User: How does this starting nanobody sit on its target, a DUF86 domain-containing protein?

Target: MIDRERILSRIDHLQQYLRDLSTIVPPTFEAYQGVEKRRACERLLQLAIEAMTDICGILVAGSRLGLPAEALDMFEKLREAAVITPETVTTLRRMRGFRNILVHEYTQVDDQIVYHIASERLGDFEVFIREVLEHLADP

Starting design: QLQLVESGGGLVQAGGSMRLSCAASRNIEFNAVGWHRQAPGKQRELVAKIQYGTTNYADSVKGRFTISRDNTKNTVYLQMNSLKVEDTAVYYCAAAGLSFGGTYWGQGTQVTVSS

A model of the two together, with the target as the first chain:
């Protein structure tokens, strides 16, 4: 049984993180270089990516697509079940790799990549949200 | 494949107004879209951007330019008011591709502001 209320709650949080990002990201990389902007964008992106992966886990468990312990392949399970598109799998894998750098390899964070994602790639999260909502609406 | 076509450029007197349009070949609701300009001998610069309902502007155009989006027409607009001679440039529409796609650019439209 898919926990729809938990998924919708995570989507609400994800959308708030995206709104916050779009509001605080400045129009130039030069303005982004201040510590306050960098830390805020890094944290909000981490939270947004974690919300996406949480939603994926809830969907895999609720759709009985495999054991929850198989989390490393959960994006592919969702693709095989046509919950998300192959393009969205690519997005999810790249965002997870980026999040791992933010959390585990902080000294290797490339500010231009963070700024690029915050200033240009927020639509990729919305594509994910749209695909999940369409799946939930399919009786 | 996303295609962008700018229109609306031309010659205008200083103090005048002009609206540029960027028509997309498909839905761009989720794409970050911006207007850039390049004056002769200068680097291309972002003028205005719209992403997730939020707009941003270069300092040199704040209060004079407005970016907007009409998703029913797959079109992004740049309303330019109180034009100055230094606004003379080729204006380009650009959209960030989804799923880590590259940037799609239009061909550009010339805006010339005469004194």
């Amino acid at each position: 049984m898919i926990d729809r209320e938990r998924i919708l709650s995570r989507i609400d949080h994800l959308q708030q993180y995206l709104r916050d990002l779009s509001t605080i990201v400045p129009p130039t990389f030069e303005a982004y270089q201040g510590v306050e902007k960098r830390r805020a964008c890094e944290r909000l992106l981490q939270l947004a990516i974690e919300a996406m992966t949480d939603i994926c886990g809830i969907l895999v468990a609720g759709s009985r697509l495999g054991l929850p312990a198989e989390a490393l392949d959960m994006f592919e399970k969702l693709r095989e079940a046509a919950v998300i598109t192959p393009e969205t799998v690519t997005t999810l894998r790249r965002m997870r790799g980026f999040r791992n750098i933010l959390v585990h390899e902080y000294t290797q964070v490339d500010d231009q990549i963070v700024y690029h994602i915050a200033s240009e790639r927020l639509g990729d999260f919305e594509v994910f949200i749209r695909e999940v909502l369409e799946h939930l609406a399919d009786p | 494949q996303l295609q962008l076509v700018e229109s609306g450029g031309g010659l205008v007197q200083a103090g005048g107004s002009m609206r540029l349009s960027c028509a997309a070949s498909r839905n761009i609701e989720f794409n970050a879209v911006g207007w850039h300009r390049q004056a002769p001998g200068k680097q291309r610069e972002l003028v205005a951007k719209i992403q997730y309902g939020t707009t941003n502007y270069a300092d040199s155009v704040k209060g004079r330019f407005t970016i907007s989006r009409d998703n029913t027409k797959n079109t992004v607009y740049l309303q330019m008011n109180s034009l100055k001679v230094e606004d003379t440039a080729v204006y380009y529409c650009a959209a960030a591709g989804l799923s880590f796609g590259g940037t799609y650019w239009g061909q550009g439209t010339q805006v010339t502001v005469s004194s």

Model: All structures and binding effects here are computed, not measured. Numbering is sequential along each chain, and substitutions are always in the binder.

The nanobody meets a mostly helical surface. In CDR1, Glu29 forms a salt bridge with target Arg130, and Phe30 lies against target Gly123, Glu126, Val127 and Arg130. In CDR2, Lys49 and Gln51 hydrogen-bond to the target backbone around Ser119, Tyr52 to target Glu126, and Thr54 to target Ser22. The CDR3 backbone hydrogen-bonds to target Arg121 and Asp124, while the loop's Phe100 rests on target Thr91, Arg94 and Met95.

User: What does S99G do in CDR3?

Model: It is predicted to weaken binding. Glycine keeps the backbone hydrogen bond to target Asp124 but loses serine's contact with target Glu87, suggesting that a side chain helps here. The start remains the best design so far.

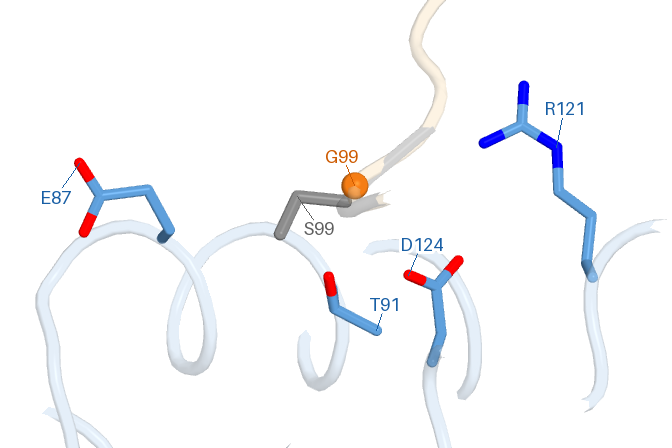
S99G near target Glu87 and Asp124, with the old side chain gray, the new residue orange and the target blue. Each close-up shows one of several predicted models, with close polar atoms joined by dashes; only those that persist from model to model count as bonds in the text.

User: What about G53A, S99L and G102P together?

Model: This design is predicted to bind much more tightly. Leu99 keeps serine's contacts and adds packing against target Thr91, Asp124 and Val127, plausibly burying more nonpolar surface. Neither Ala53 in CDR2 nor Pro102 in CDR3 touches the target consistently, and this comparison cannot divide the credit. All three carry forward into the best design so far.

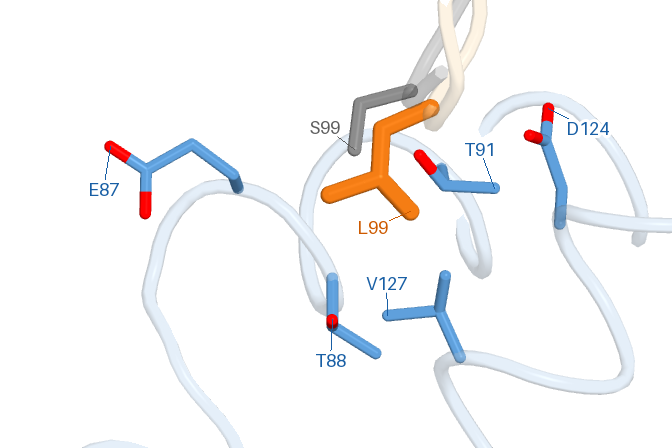
S99L beside target Glu87, Thr91, Asp124 and Val127.

User: And adding F30Q, A32N and F100Y to that?

Model: They are expected to reduce affinity greatly, and are dropped. Phe30 and Phe100 both supply aromatic packing, while Ala32 in CDR1 only grazes the target. All three become more polar, but the variant cannot be placed reliably, so the cause is unclear.

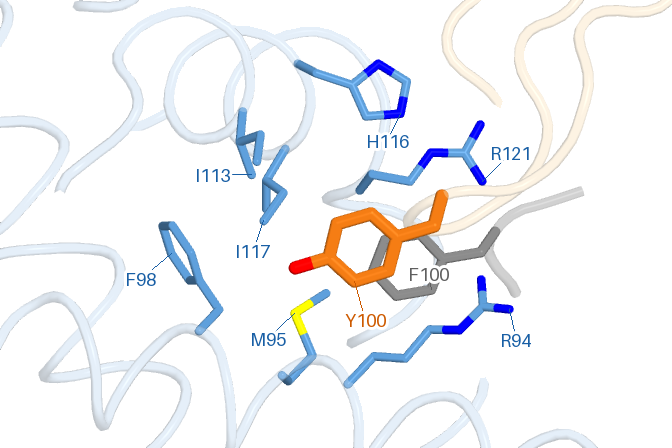
F100Y overlaid on the earlier pose, near target Arg94, Met95 and Arg121.

User: How do Q51L, Y52W and L99Y fare?

Model: The design is predicted to bind far more weakly and is set aside. Leu51 still touches target Leu122 but cannot make glutamine's hydrogen bonds to the target backbone at Ala118 and Ser119. Trp52 loses the hydrogen bond to target Glu126, and Tyr99 trades packing on target Thr91 and Asp124 for Thr88. Any of these could contribute.

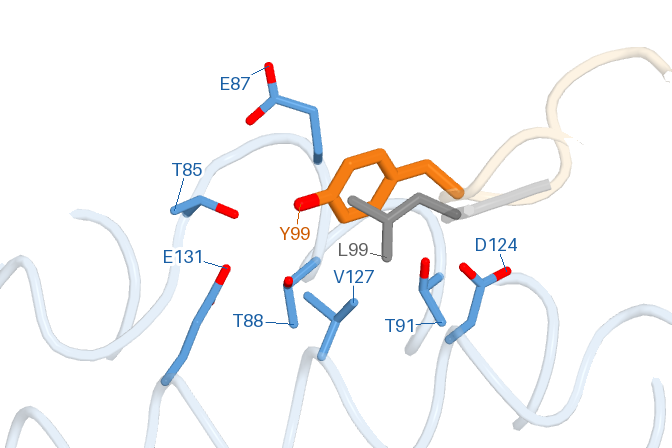
L99Y among target Glu87, Thr88, Thr91 and Val127.

User: What happens with L99S alone?

Model: Restoring serine is predicted to weaken binding. It gains a hydrogen bond to the backbone of target Glu87 but gives up leucine's packing against target Thr91, Asp124 and Val127. This isolates a benefit of Leu99, probably that packing, and leucine stays.

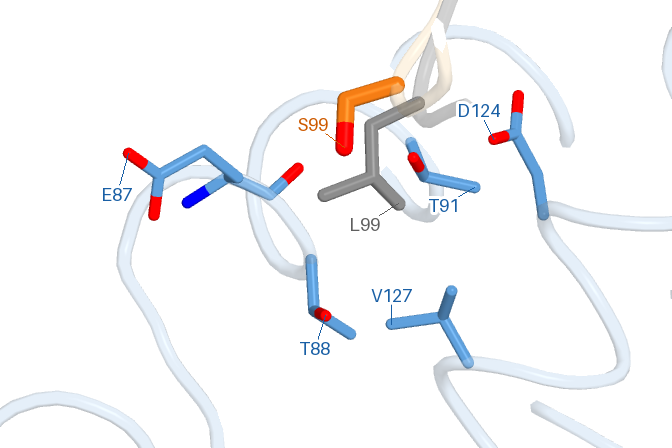
L99S near target Glu87, Thr91 and Val127.

User: What about K49H, T54N and F100Y?

Model: Together they are expected to reduce affinity sharply, so none is kept. They alter the residues that hydrogen-bond to target Ser119 and Ser22, and add a hydroxyl to the ring beside target Met95. No dependable arrangement emerges to show which contacts survive.

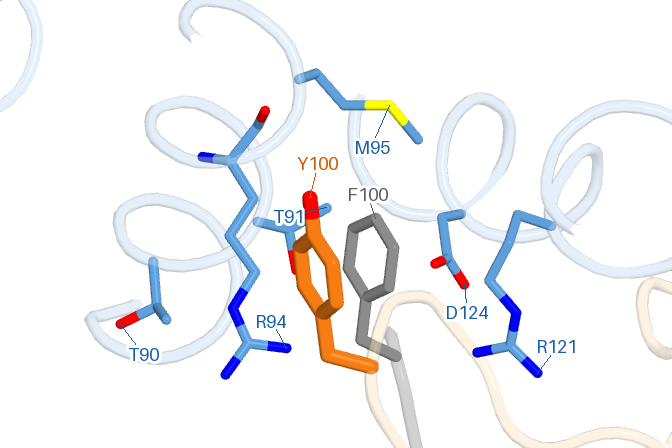
F100Y overlaid on the earlier pose, near target Thr91, Arg94 and Met95.

User: And L98N in CDR3?

Model: It is predicted to weaken binding greatly. Leu98 lies against target Gly123 and Val127, a nonpolar patch that probably suits a polar amide poorly, although the new contacts are uncertain. Leucine is retained.

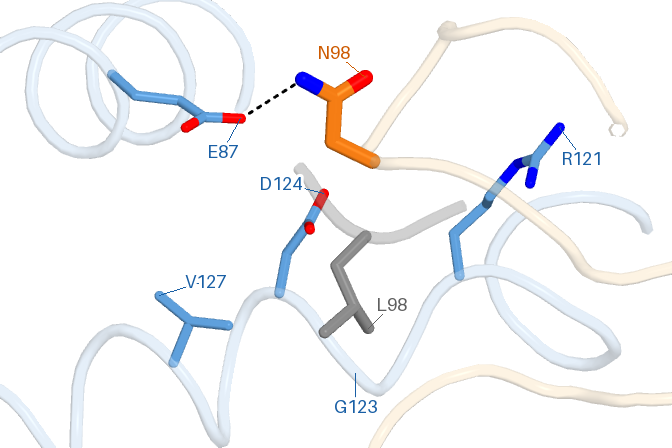
L98N beside target Gly123 and Val127.

User: What does K49D do?

Model: This design is predicted to bind much more weakly, and its placement is unresolved. Lys49 donates a hydrogen bond to the backbone of target Ser119, which the shorter, negative aspartate presumably cannot replace. Lysine stays.

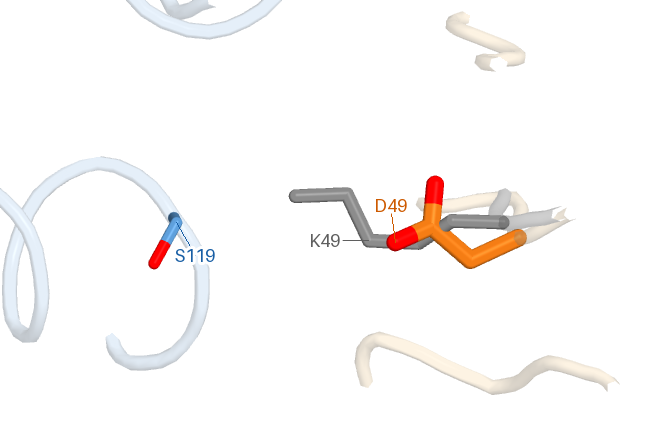
K49D overlaid on the earlier pose, beside target Ser119.

User: How about F30L, L98G and L99G?

Model: These are expected to reduce affinity greatly and are discarded. They shrink or remove side chains covering the target helix from Gly123 to Val127. Lost packing is a likely cause, though there is no trustworthy structure to confirm it.

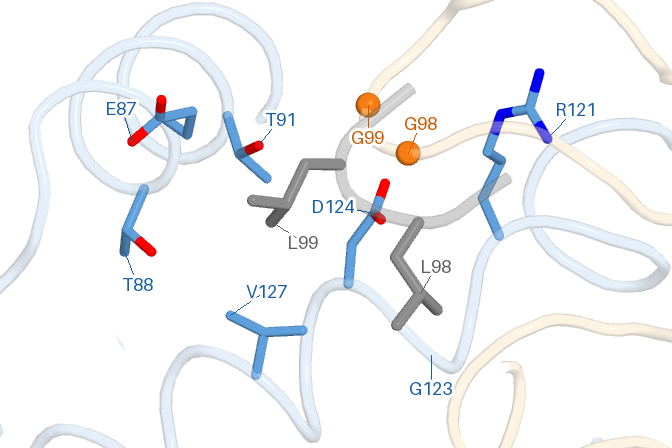
L99G and L98G near target Thr91, Gly123 and Val127.

User: And T54G, L99G and T103D?

Model: The combination is predicted to weaken binding substantially. Gly54 and Gly99 make backbone hydrogen bonds to target Ser22 and Asp124, but the old side-chain packing is gone. In CDR3, Thr103 only brushes target Glu120; Asp103 brings a like charge near it while forming a salt bridge with target Arg121. That bridge apparently cannot offset the losses, and nothing carries forward.

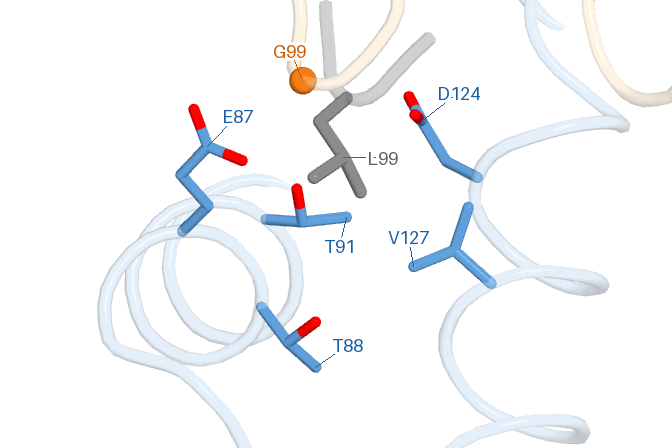
L99G near target Glu87, Thr91 and Asp124.

User: What comes of V33N, A96P and L99G?

Model: The design is predicted to bind far more weakly and is dropped. Val33 in CDR1 has no regular target contact, and Ala96 in CDR3 hardly reaches target Glu120 and Arg121. Changing them might disturb loop shape on top of losing Leu99's packing, but the complex is too uncertain to tell.

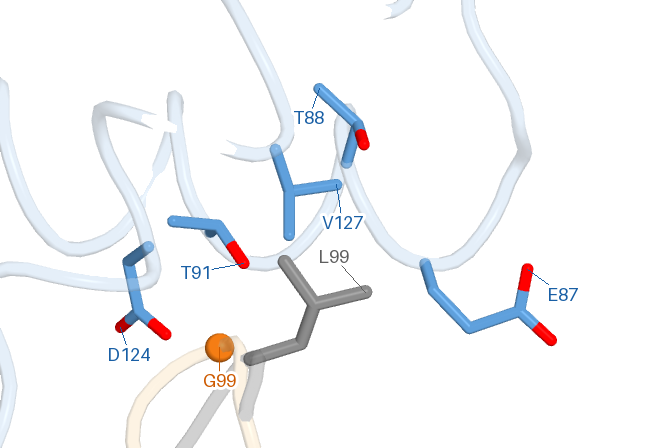
L99G beside target Thr91, Asp124 and Val127.

User: What about Y52M in CDR2?

Model: It is predicted to strengthen binding. Methionine keeps tyrosine's contacts with target Leu18 and Arg19, loses those with target Ser22 and Glu126, and reaches target Leu122. A flexible nonpolar chain may fit between the two leucines well enough to outweigh the lost hydrogen bond. Binder Gln51 also gains a hydrogen bond to the backbone of target Leu122. Met52 joins the best design so far.

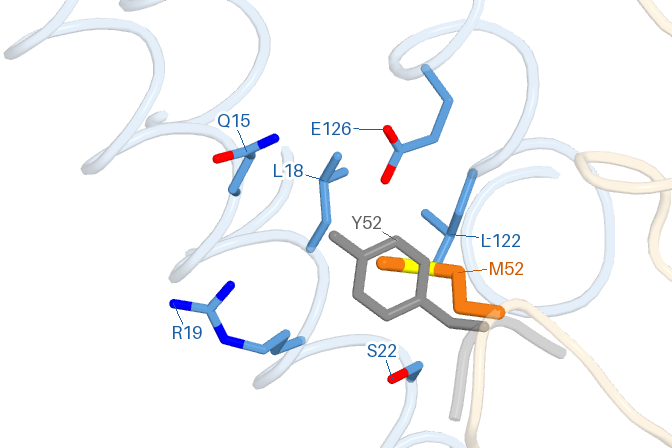
Y52M among target Leu18, Arg19, Leu122 and Glu126.

User: And T54G on that design?

Model: It is expected to reduce affinity greatly. Thr54 both hydrogen-bonds to and rests against target Ser22. The variant has no reliable placement, but losing that small polar anchor is a plausible cause. Threonine stays.

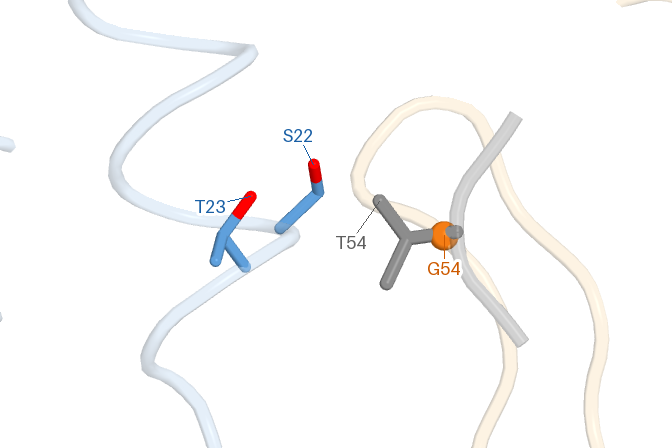
T54G overlaid on the earlier pose, near target Ser22 and Thr23.

User: How do N56D, G97R and F100V fare?

Model: They are predicted to weaken binding severely and are not kept. Asn56 in CDR2 touches target Pro27, Gly97's backbone bonds to target Arg121, and Phe100 spreads across the target around Met95. New charge, crowding or lost ring packing could each matter; the new contacts are unknown.

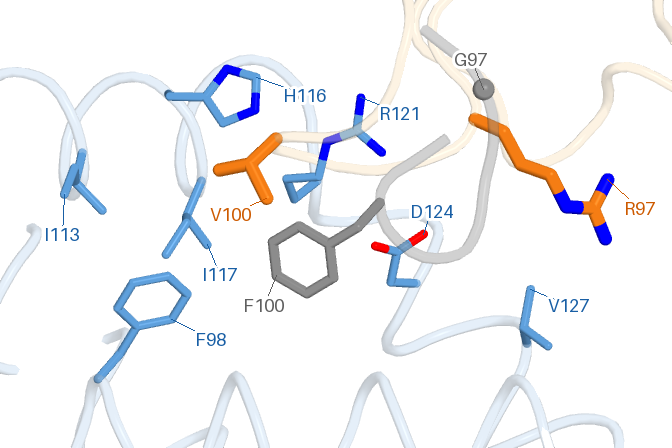
F100V and G97R overlaid on the earlier pose, near target Arg121 and Asp124.

User: What does L99M do?

Model: This design is predicted to bind much more weakly. Methionine keeps the backbone hydrogen bond but shifts some packing from target Asp124 to Thr88. Nearby, binder Leu98 loses target Val127, and binder Phe100 loses target Arg121. Leucine stays, its branched shape seemingly mattering beyond being nonpolar.

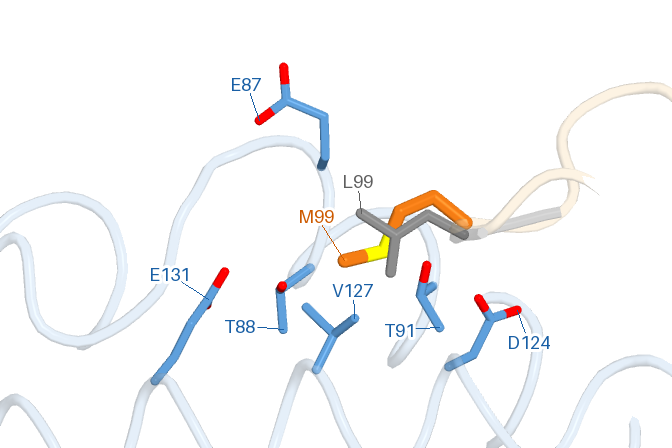
L99M among target Thr88, Thr91, Asp124 and Val127.

User: What about M52Y, T54G and P102D?

Model: They are expected to reduce affinity sharply and are set aside. The first two replace side chains touching target Leu122 and Ser22, and each is disfavored in a single-substitution comparison. Pro102 has no lasting target contact, and without a credible complex, aspartate's role there is unknown.

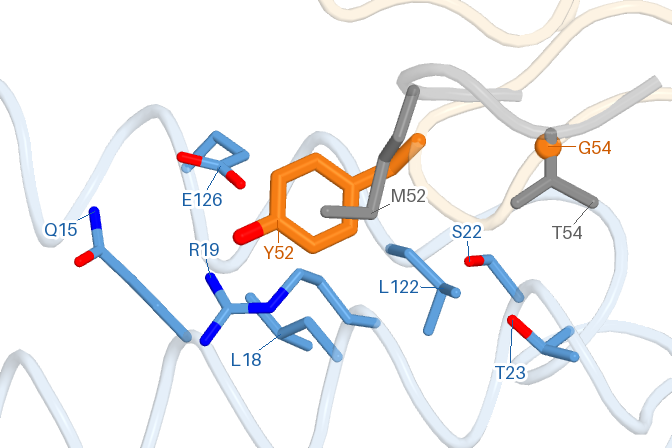
M52Y and T54G overlaid on the earlier pose, near target Leu18, Ser22 and Leu122.

User: And G97Y?

Model: It is predicted to weaken binding greatly, so glycine remains. Gly97's backbone hydrogen-bonds to target Arg121. A bulky ring may crowd that approach or reshape CDR3, though the resulting geometry is uncertain.

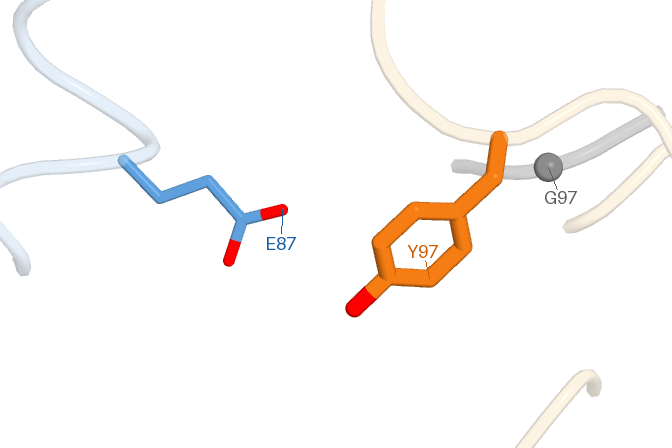
G97Y with target Glu87.

User: How about M52F, L99V and G101A?

Model: The design is predicted to bind far more weakly and is not adopted. It puts a rigid ring where Met52 meets the target's leucines, shortens Leu99, and adds a methyl at Gly101, whose backbone bonds to target Arg121. No clear binding arrangement emerges, and the effects cannot be separated.

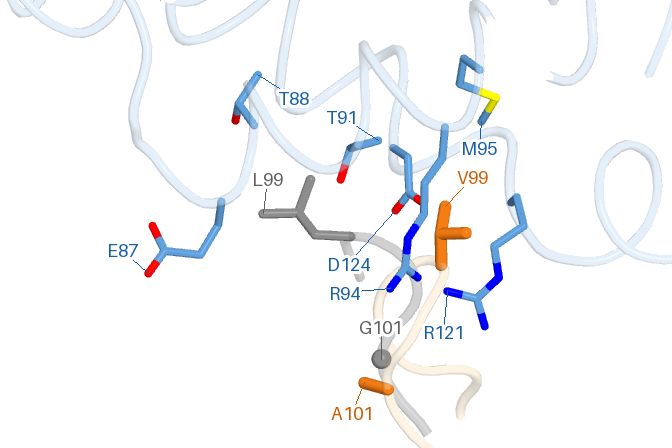
L99V and G101A overlaid on the earlier pose, near target Thr91, Arg121 and Asp124.

User: Which design is best overall?

Model: The one carrying Y52M, G53A, S99L and G102P, which is predicted to bind much more tightly than the start.

Its sequence: QLQLVESGGGLVQAGGSMRLSCAASRNIEFNAVGWHRQAPGKQRELVAKIQMATTNYADSVKGRFTISRDNTKNTVYLQMNSLKVEDTAVYYCAAAGLLFGPTYWGQGTQVTVSS

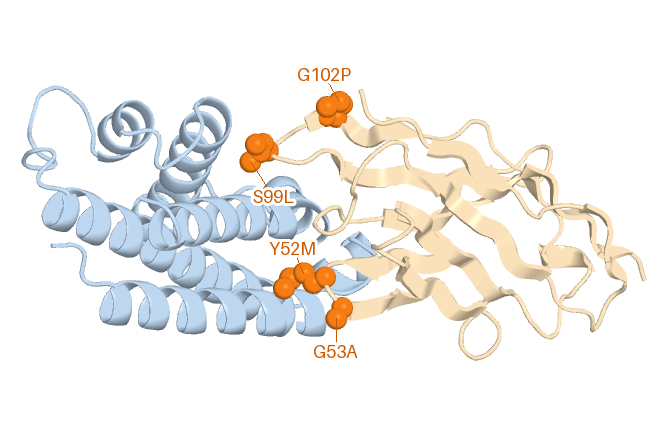
The whole final complex, with the target pale blue, the binder pale orange and side chains that differ from the start as orange spheres.

User: What does this target want from a binder?

Model: The predictions favor well-fitted nonpolar side chains: Met52 against target Leu18 and Leu122, Leu98 against target Gly123 and Val127, and Leu99 against target Thr91 and Val127. They also favor polar anchors, with Lys49 reaching the target backbone at Ser119 and Thr54 meeting target Ser22, and a small Gly97 beside target Arg121. The binder's charged Glu29, aromatic Phe30 and Phe100, and hydrogen-bonding Gln51 and Gly101 also carry the modelled interface, though none is varied alone.

The predictions argue against aspartate at binder position 49, glycine at 54, tyrosine at 97, asparagine at 98, and glycine, serine or even methionine at 99. An added hydrogen bond or salt bridge is not expected to guarantee tighter binding when close packing is lost.